# Editing an antibody Fv against the Uba ts-n domain-containing protein of Eimeriorina

Target sequence: MPEEEETTEEGLAARLKKMSGKEKVAYWCNQLLKKYKREQKDSLRVCFTTIRTYCLNAKEHPLEEKYLKIRKENNAFKTRVLPFEGALSLLEVCGFKDNGGEFLIIEGQPDGFVLGQALKFIDVILQQL

Starting Fv, numbered sequentially along each chain: VH: EVQLQQSGGELAKPGASVKMSCKSSGYSDTYYMMHWAKQAAGAGLEWIGYIFPALGLTAYNAAFKGKATLAADKSSSTAYMAAAALTSEDSAVYYCARNDLDGLYYWGQGTTLTVSS VL: DVLMTQAPLTLPVSLGDQASISCRSSQALTDDVGDNFLEWYLQKPGQSPALLIYKGSNRLSGVPDRFSGSGSGTDFTLKISRVEAEDLGVYYCFQTFTLPHTFGGGTKLEIK

Here is the predicted structure of the unmutated complex.
């Protein structure tokens, strides 16, 4: 396979489009680790723990609307997740999409397989952080 | 179905190094962890560590830090374990095992290392 | 490191008997949502280990229903309701709750 990293936004978008959900989860988790593990390990652990909670809630409660959305102005989200480049992209792969309103929202049925893969990868990461 | 094929048995002298391989075939990708375990003759299983290439992570049992080095080649779906400064205590069967579910579902057939004095 | 203690070390049985194997850990292996990070493996003579049970109680597809796993926290049990000849070998528990991951010392299931 060609390189795992891409240097242009257009080239990255094309590469990501070819990826499965599992592959996208791994990609964004790796980007977060590469950028933040060395200098912001403790804050990165909190970021992954928070994302883990969002993913677990959606996976375990797929019919409860409150667990399928994340309020953008929520203080925990703003302080724990937003400062980390790639964190929103990871949430988007997990189904939490920005429609311009108050929330990141999973519309329709959550993808339990992708959420499960995210949880598995995050659990491995948290053992190391 | 994934199959793990390990490299052939090794005979080594004390102080030497070896590098053994574990190749995934069938349905395979690099988005799983590859674990390694040691089993000396007549003994139980001992966890060496894992490599998770997609996340750039490795983990080692402290007993094997400095002894074992784990690596992977994503393009060939092959994981490697190198062992250095061999002694007779390193004589064992070494297994690779891949997590396909919530556990180590796929195991290689083992590579026997004999370090002769 | 989490110490994994199996009992008994050797379990002699007659075919058709119930067998019970204990695995105790020096730290809890249950997370905040109730998942148990404990696996059971069987290594038959001359073979690689094979996964039987994951997350403490979930039987892998293709594993006979005479195998059952139970327990939480620090105490886990593998039961075989009616031992068959193909069940003979060494059983290992394995924790993945924390690094380093650790195996139990093994329990050899053998014929009396």

All structures and binding outcomes here were computed, not measured.

## Candidate 1: heavy-chain tyrosine 31 to phenylalanine and threonine 58 to valine; light-chain leucine 99 to asparagine

In the starting template, Tyr31 rested against target Lys22, Glu23 and Ala26, Thr58 made a backbone hydrogen bond to target Gln128, and Leu99 lay against target Gln127. The predicted result was a large regression.

Both heavy-chain positions kept their contacts, but Asn99 only grazed target Gln127 and Gln128. Losing leucine's nonpolar packing may have been costly.

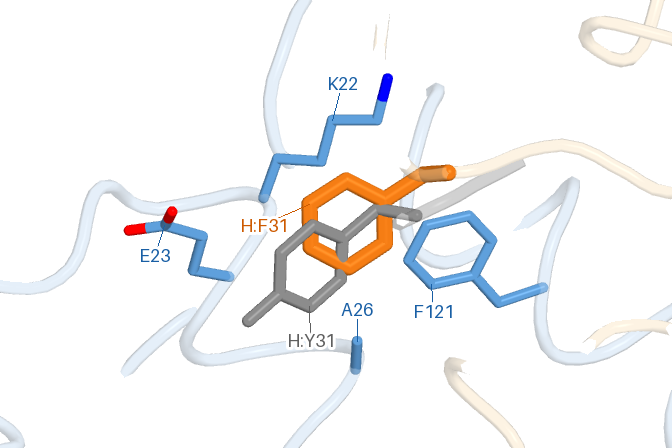
Heavy-chain tyrosine 31 (gray) to phenylalanine (orange), with target Lys22, Glu23 and Ala26 (blue). In every panel, a dashed line is a polar contact in that particular model; the text follows the consensus of the predictions, so the two can differ.

## Candidate 2: heavy-chain tyrosine 50 to alanine and leucine 57 to valine; light-chain leucine 99 to alanine

Tyr50 touched target Val124 and hydrogen-bonded to target Gln128. Leu57 met target Leu33, Ile125 and Gln128, while Leu99 met target Gln127. There was reason to expect much weaker binding.

The model could not place this binder reliably. Shortening three contacting side chains probably removed too much packing surface.

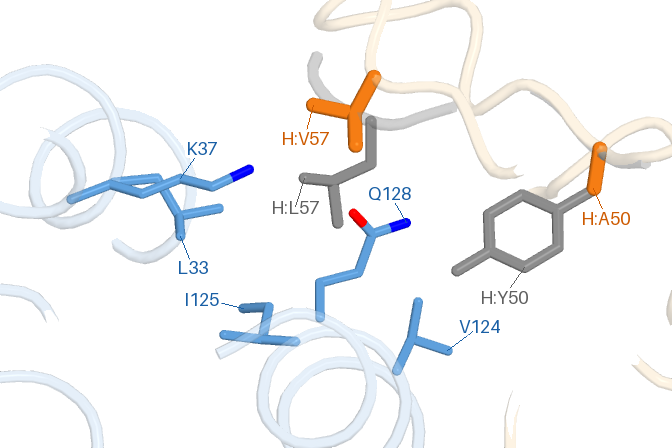
Heavy-chain leucine 57 to valine and tyrosine 50 to alanine, overlaid on the template pose near target Val124, Ile125 and Gln128.

## Candidate 3: heavy-chain aspartate 29 to glutamine and tyrosine 50 to tryptophan; light-chain threonine 96 to serine

Asp29 formed a salt bridge with target Lys22, Tyr50 engaged target Val124 and Gln128, and Thr96 made a backbone hydrogen bond to target Gln127. When binding was modelled, the result was a large loss.

No dependable structure emerged. Glutamine lacks aspartate's charge and tryptophan lacks tyrosine's hydroxyl, so two polar interactions may have suffered.

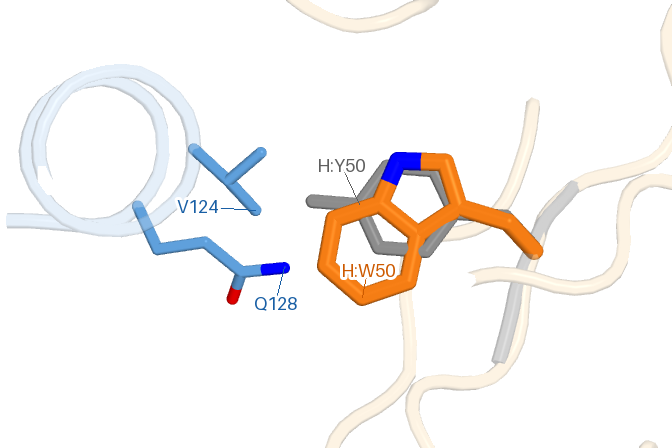
Heavy-chain tyrosine 50 to tryptophan, overlaid on the template pose near target Val124 and Gln128.

## Candidate 4: heavy-chain alanine 54 to isoleucine and leucine 57 to threonine; light-chain leucine 99 to isoleucine

Ala54 skimmed target Ala26 and Asn30, Leu57 contacted target Leu33, Ile125 and Gln128, and Leu99 touched target Gln127. In two words, the prediction was much worse.

The new contacts were uncertain. Small, polar threonine plausibly suited the target's Leu33 and Ile125 poorly.

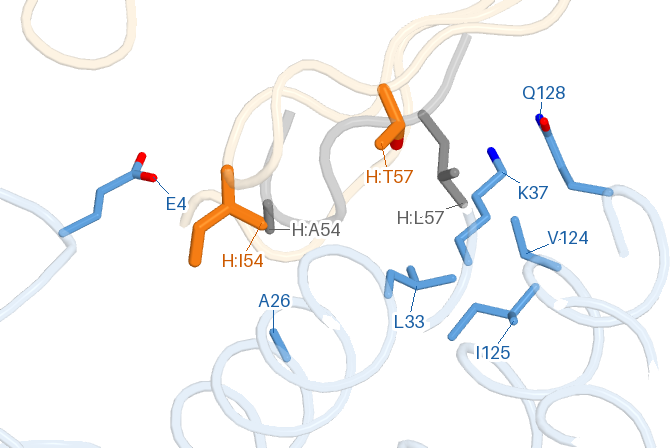
Heavy-chain leucine 57 to threonine and alanine 54 to isoleucine, overlaid on the template pose near target Ala26, Leu33 and Ile125.

## Candidate 5: heavy-chain tyrosine 31 to phenylalanine, tyrosine 50 to tryptophan and leucine 57 to histidine

Tyr31 covered target Lys22, Glu23 and Ala26, while Tyr50 and Leu57 together covered target Leu33, Val124, Ile125 and Gln128. Carrying these edits, the binder was predicted to interact far more weakly than the template.

Its placement was unresolved. Tryptophan's bulk or histidine's polarity may have disturbed the largely hydrophobic patch.

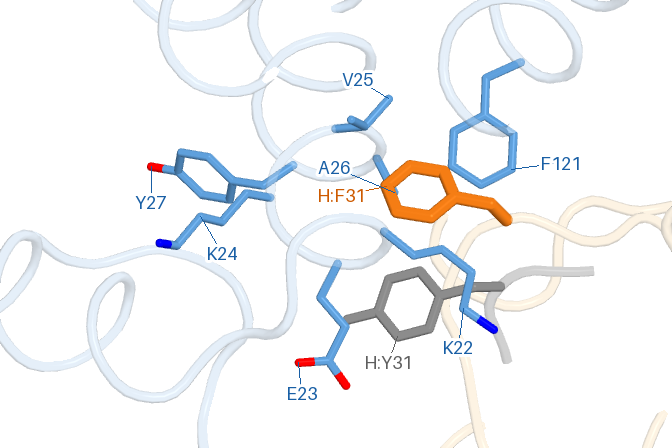
Heavy-chain tyrosine 31 to phenylalanine, overlaid on the template pose near target Lys22, Glu23 and Ala26.

## Candidate 6: heavy-chain tyrosine 31 to arginine, alanine 54 to threonine and leucine 57 to tyrosine

Tyr31 lay on target Lys22, Glu23 and Ala26, Ala54 brushed target Ala26 and Asn30, and Leu57 met target Leu33, Ile125 and Gln128. Scoring suggested much poorer predicted binding.

No trustworthy complex resulted. Crowding at positions 54 and 57 was possible, as was repulsion between Arg31 and target Lys22.

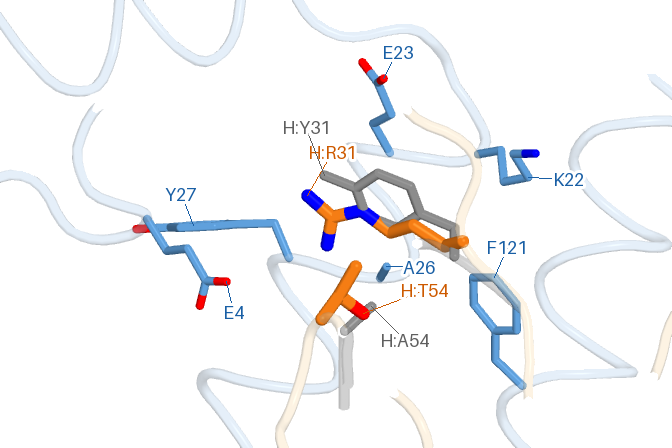
Heavy-chain tyrosine 31 to arginine and alanine 54 to threonine, overlaid on the template pose near target Lys22, Glu23 and Ala26.

## Candidate 7: heavy-chain tyrosine 31 to serine and aspartate 102 to tyrosine; light-chain phenylalanine 97 to leucine

Tyr31 contacted target Lys22, Glu23 and Ala26, Asp102 formed a salt bridge with target Lys120, and Phe97 made a backbone hydrogen bond to target Gln127. Computed binding showed a steep regression from the template.

The binder's position was uncertain. Losing aromatic packing and a charge pair together was one plausible cause.

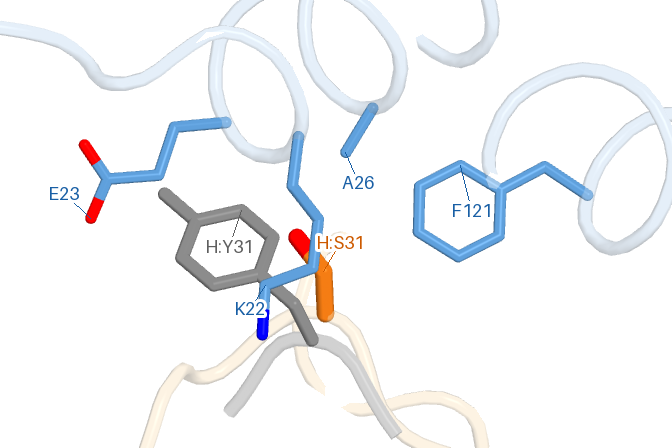
Heavy-chain tyrosine 31 to serine, overlaid on the template pose near target Lys22, Glu23 and Ala26.

## Candidate 8: heavy-chain threonine 58 to isoleucine; light-chain threonine 98 to lysine

Thr58 made a backbone hydrogen bond to target Gln128, and Thr98 scarcely reached target Gln127. There was reason to expect stronger binding, and both edits entered the template.

Ile58 kept the hydrogen bond and Lys98 remained peripheral. The contacts did not explain the gain, and neither edit was tested alone.

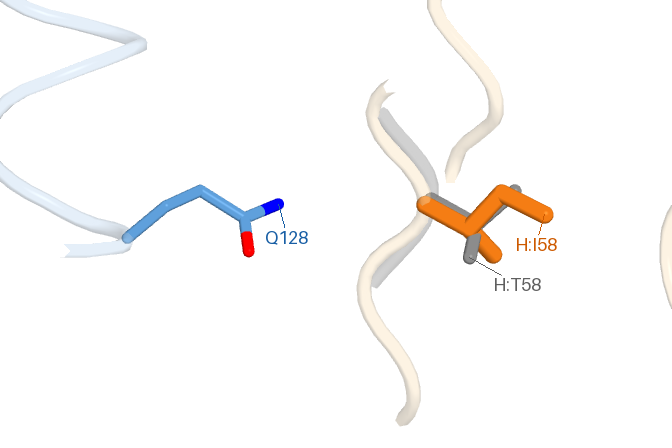
Heavy-chain threonine 58 to isoleucine, beside target Gln128.

## Candidate 9: heavy-chain tyrosine 31 to phenylalanine; light-chain aspartate 31 to asparagine and histidine 101 to phenylalanine

Heavy-chain Tyr31 rested on target Lys22, Glu23 and Ala26. Light-chain Asp31 and His101 only grazed target Arg52 and Gln127, respectively. When binding was modelled, the result was a gain, and all three edits joined the template.

Phe31 preserved its packing without the hydroxyl, Asn31 stayed marginal, and Phe101 now pressed against target Gln127. The larger, less polar ring may have filled space there, although no edit could be credited separately.

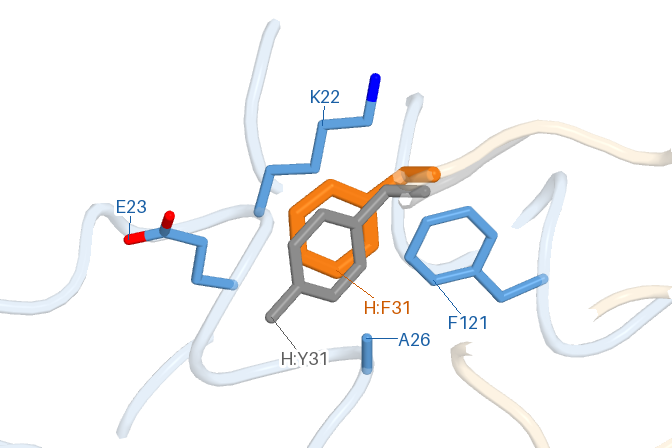
Heavy-chain tyrosine 31 to phenylalanine, beside target Lys22, Glu23 and Ala26.

## Candidate 10: heavy-chain leucine 55 to serine and leucine 57 to methionine

Leu55 nestled against target Ala26, Phe121 and Ile125, with a backbone hydrogen bond to target Asn30. Leu57 touched target Leu33, Ile125 and Gln128. In brief, the prediction was far worse.

The new contacts could not be trusted. Serine was probably too small and polar to cover the hydrophobic surface, though methionine may also have contributed.

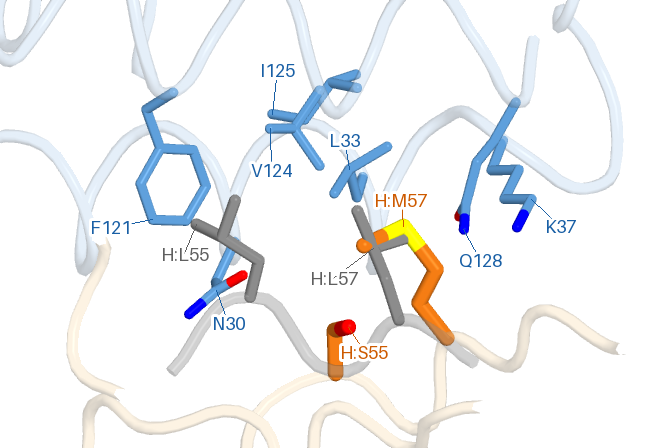
Heavy-chain leucine 57 to methionine and leucine 55 to serine, beside target Leu33, Phe121 and Ile125.

## Candidate 11: heavy-chain isoleucine 58 to tyrosine; light-chain phenylalanine 97 to tyrosine and leucine 99 to phenylalanine

Ile58 and Phe97 made backbone hydrogen bonds to target Gln128 and Gln127, respectively, and Leu99 lay against both glutamines. Carrying these edits, the binder formed a weaker predicted interaction than the template.

Tyr58 kept its bond, but Tyr97 did not, and Phe99 contacted only target Gln127. The bulkier side chains may have shifted the light-chain loop.

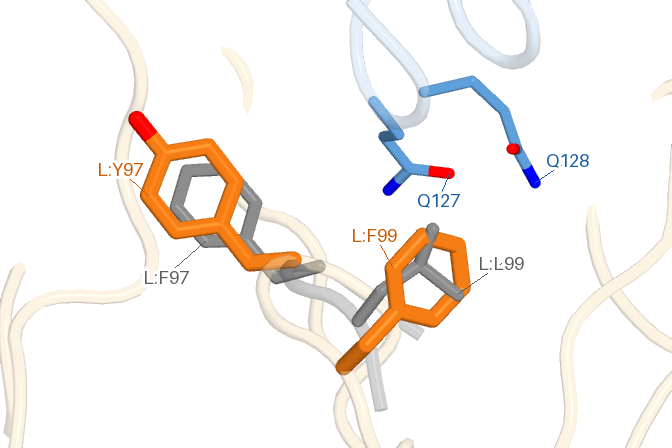
Light-chain leucine 99 to phenylalanine and phenylalanine 97 to tyrosine, beside target Gln127 and Gln128.

## Candidate 12: heavy-chain leucine 55 to glycine; light-chain phenylalanine 97 to tryptophan

Leu55 engaged target Ala26, Asn30, Phe121 and Ile125, and Phe97 had its backbone bond to target Gln127. Scoring pointed to much poorer predicted binding.

No reliable arrangement was found. Glycine likely left a hydrophobic gap and loosened the loop, while tryptophan may have added crowding.

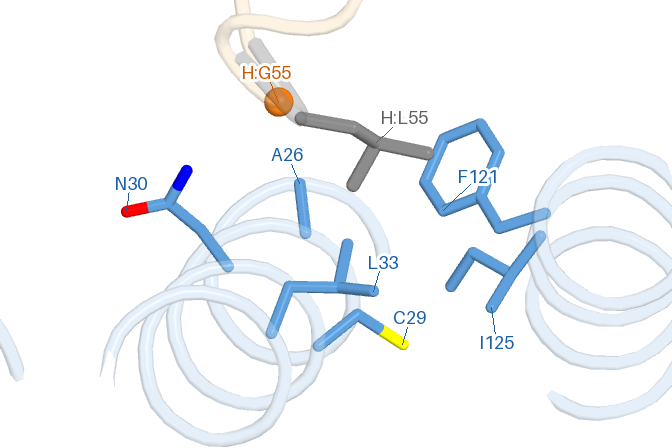
Heavy-chain leucine 55 to glycine, overlaid on the template pose near target Ala26, Phe121 and Ile125.

## Candidate 13: heavy-chain alanine 54 to arginine and isoleucine 58 to alanine

Ala54 lightly touched target Ala26 and Asn30, and Ile58 held the backbone bond to target Gln128. The predicted outcome was a severe regression.

The geometry remained unsettled. Arginine may have been too long to fit, or alanine may have supported the loop less well than isoleucine.

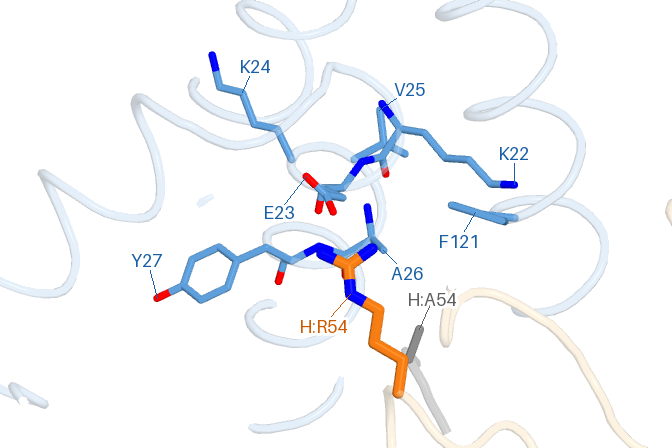
Heavy-chain alanine 54 to arginine, overlaid on the template pose near target Glu23, Ala26 and Tyr27.

## Candidate 14: heavy-chain leucine 57 to phenylalanine, aspartate 100 to glycine and aspartate 102 to leucine

Leu57 sat against target Leu33, Ile125 and Gln128, while both aspartates only brushed target Lys120 in this template. There was reason to expect far weaker binding.

The model gave no convincing placement. A rigid ring may have fitted leucine's site badly, and removing two negative charges may have reduced attraction to target Lys120.

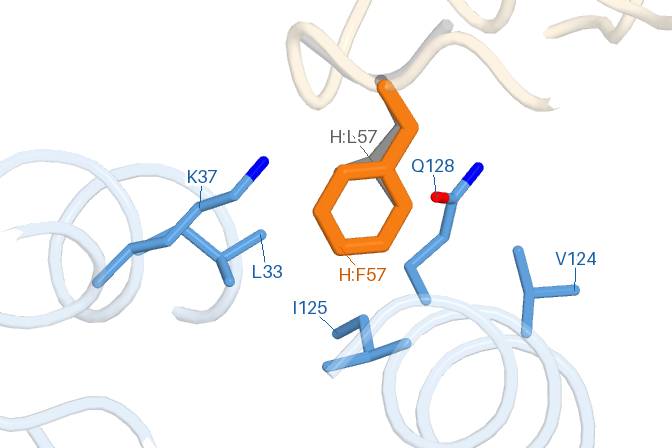
Heavy-chain leucine 57 to phenylalanine, beside target Leu33, Ile125 and Gln128.

## The final design and the target's preferences

Candidate 9 was the best overall, with far better predicted binding than the start. It carried heavy-chain Phe31 and Ile58 and light-chain Asn31, Lys98 and Phe101.

Final sequence: VH: EVQLQQSGGELAKPGASVKMSCKSSGYSDTFYMMHWAKQAAGAGLEWIGYIFPALGLIAYNAAFKGKATLAADKSSSTAYMAAAALTSEDSAVYYCARNDLDGLYYWGQGTTLTVSS VL: DVLMTQAPLTLPVSLGDQASISCRSSQALTNDVGDNFLEWYLQKPGQSPALLIYKGSNRLSGVPDRFSGSGSGTDFTLKISRVEAEDLGVYYCFQTFKLPFTFGGGTKLEIK

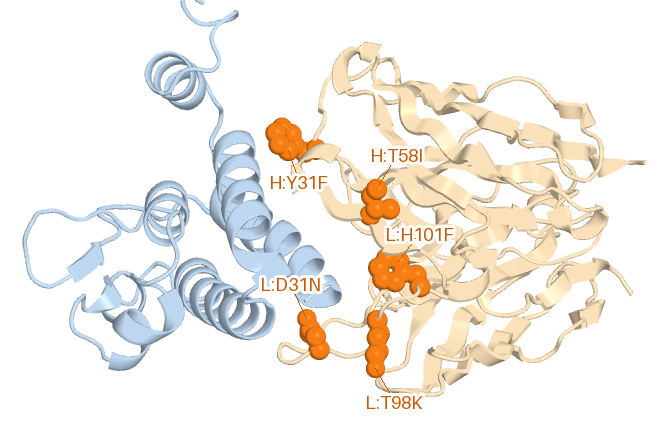
The final complex, with the target pale blue, the binder pale orange and side chains that differ from the start as orange spheres.

The predictions favored hydrophobic coverage of the target's helices by the second heavy-chain binding loop: aromatic Phe52 on target Phe121 and Val124, and aliphatic Leu55 and Leu57 across target Ala26, Leu33, Phe121 and Ile125. Heavy-chain Tyr50 and a backbone bond at Ile58 held target Gln128, while an aromatic ring at heavy-chain position 31 covered target Lys22, Glu23 and Ala26.

On the light chain, they favored nonpolar Leu99 and Phe101 against target Gln127, with backbone bonds to it at Thr96 and Phe97. Light-chain Val33 met target Leu56, and acidic light-chain Asp32 paired with target Arg52.

They disfavored replacing heavy-chain Tyr50, Leu55 or Leu57, enlarging heavy-chain Ala54, removing the charge of heavy-chain Asp102, and replacing light-chain Phe97 or Leu99. Because every candidate combined edits, these preferences for individual positions remained inferences.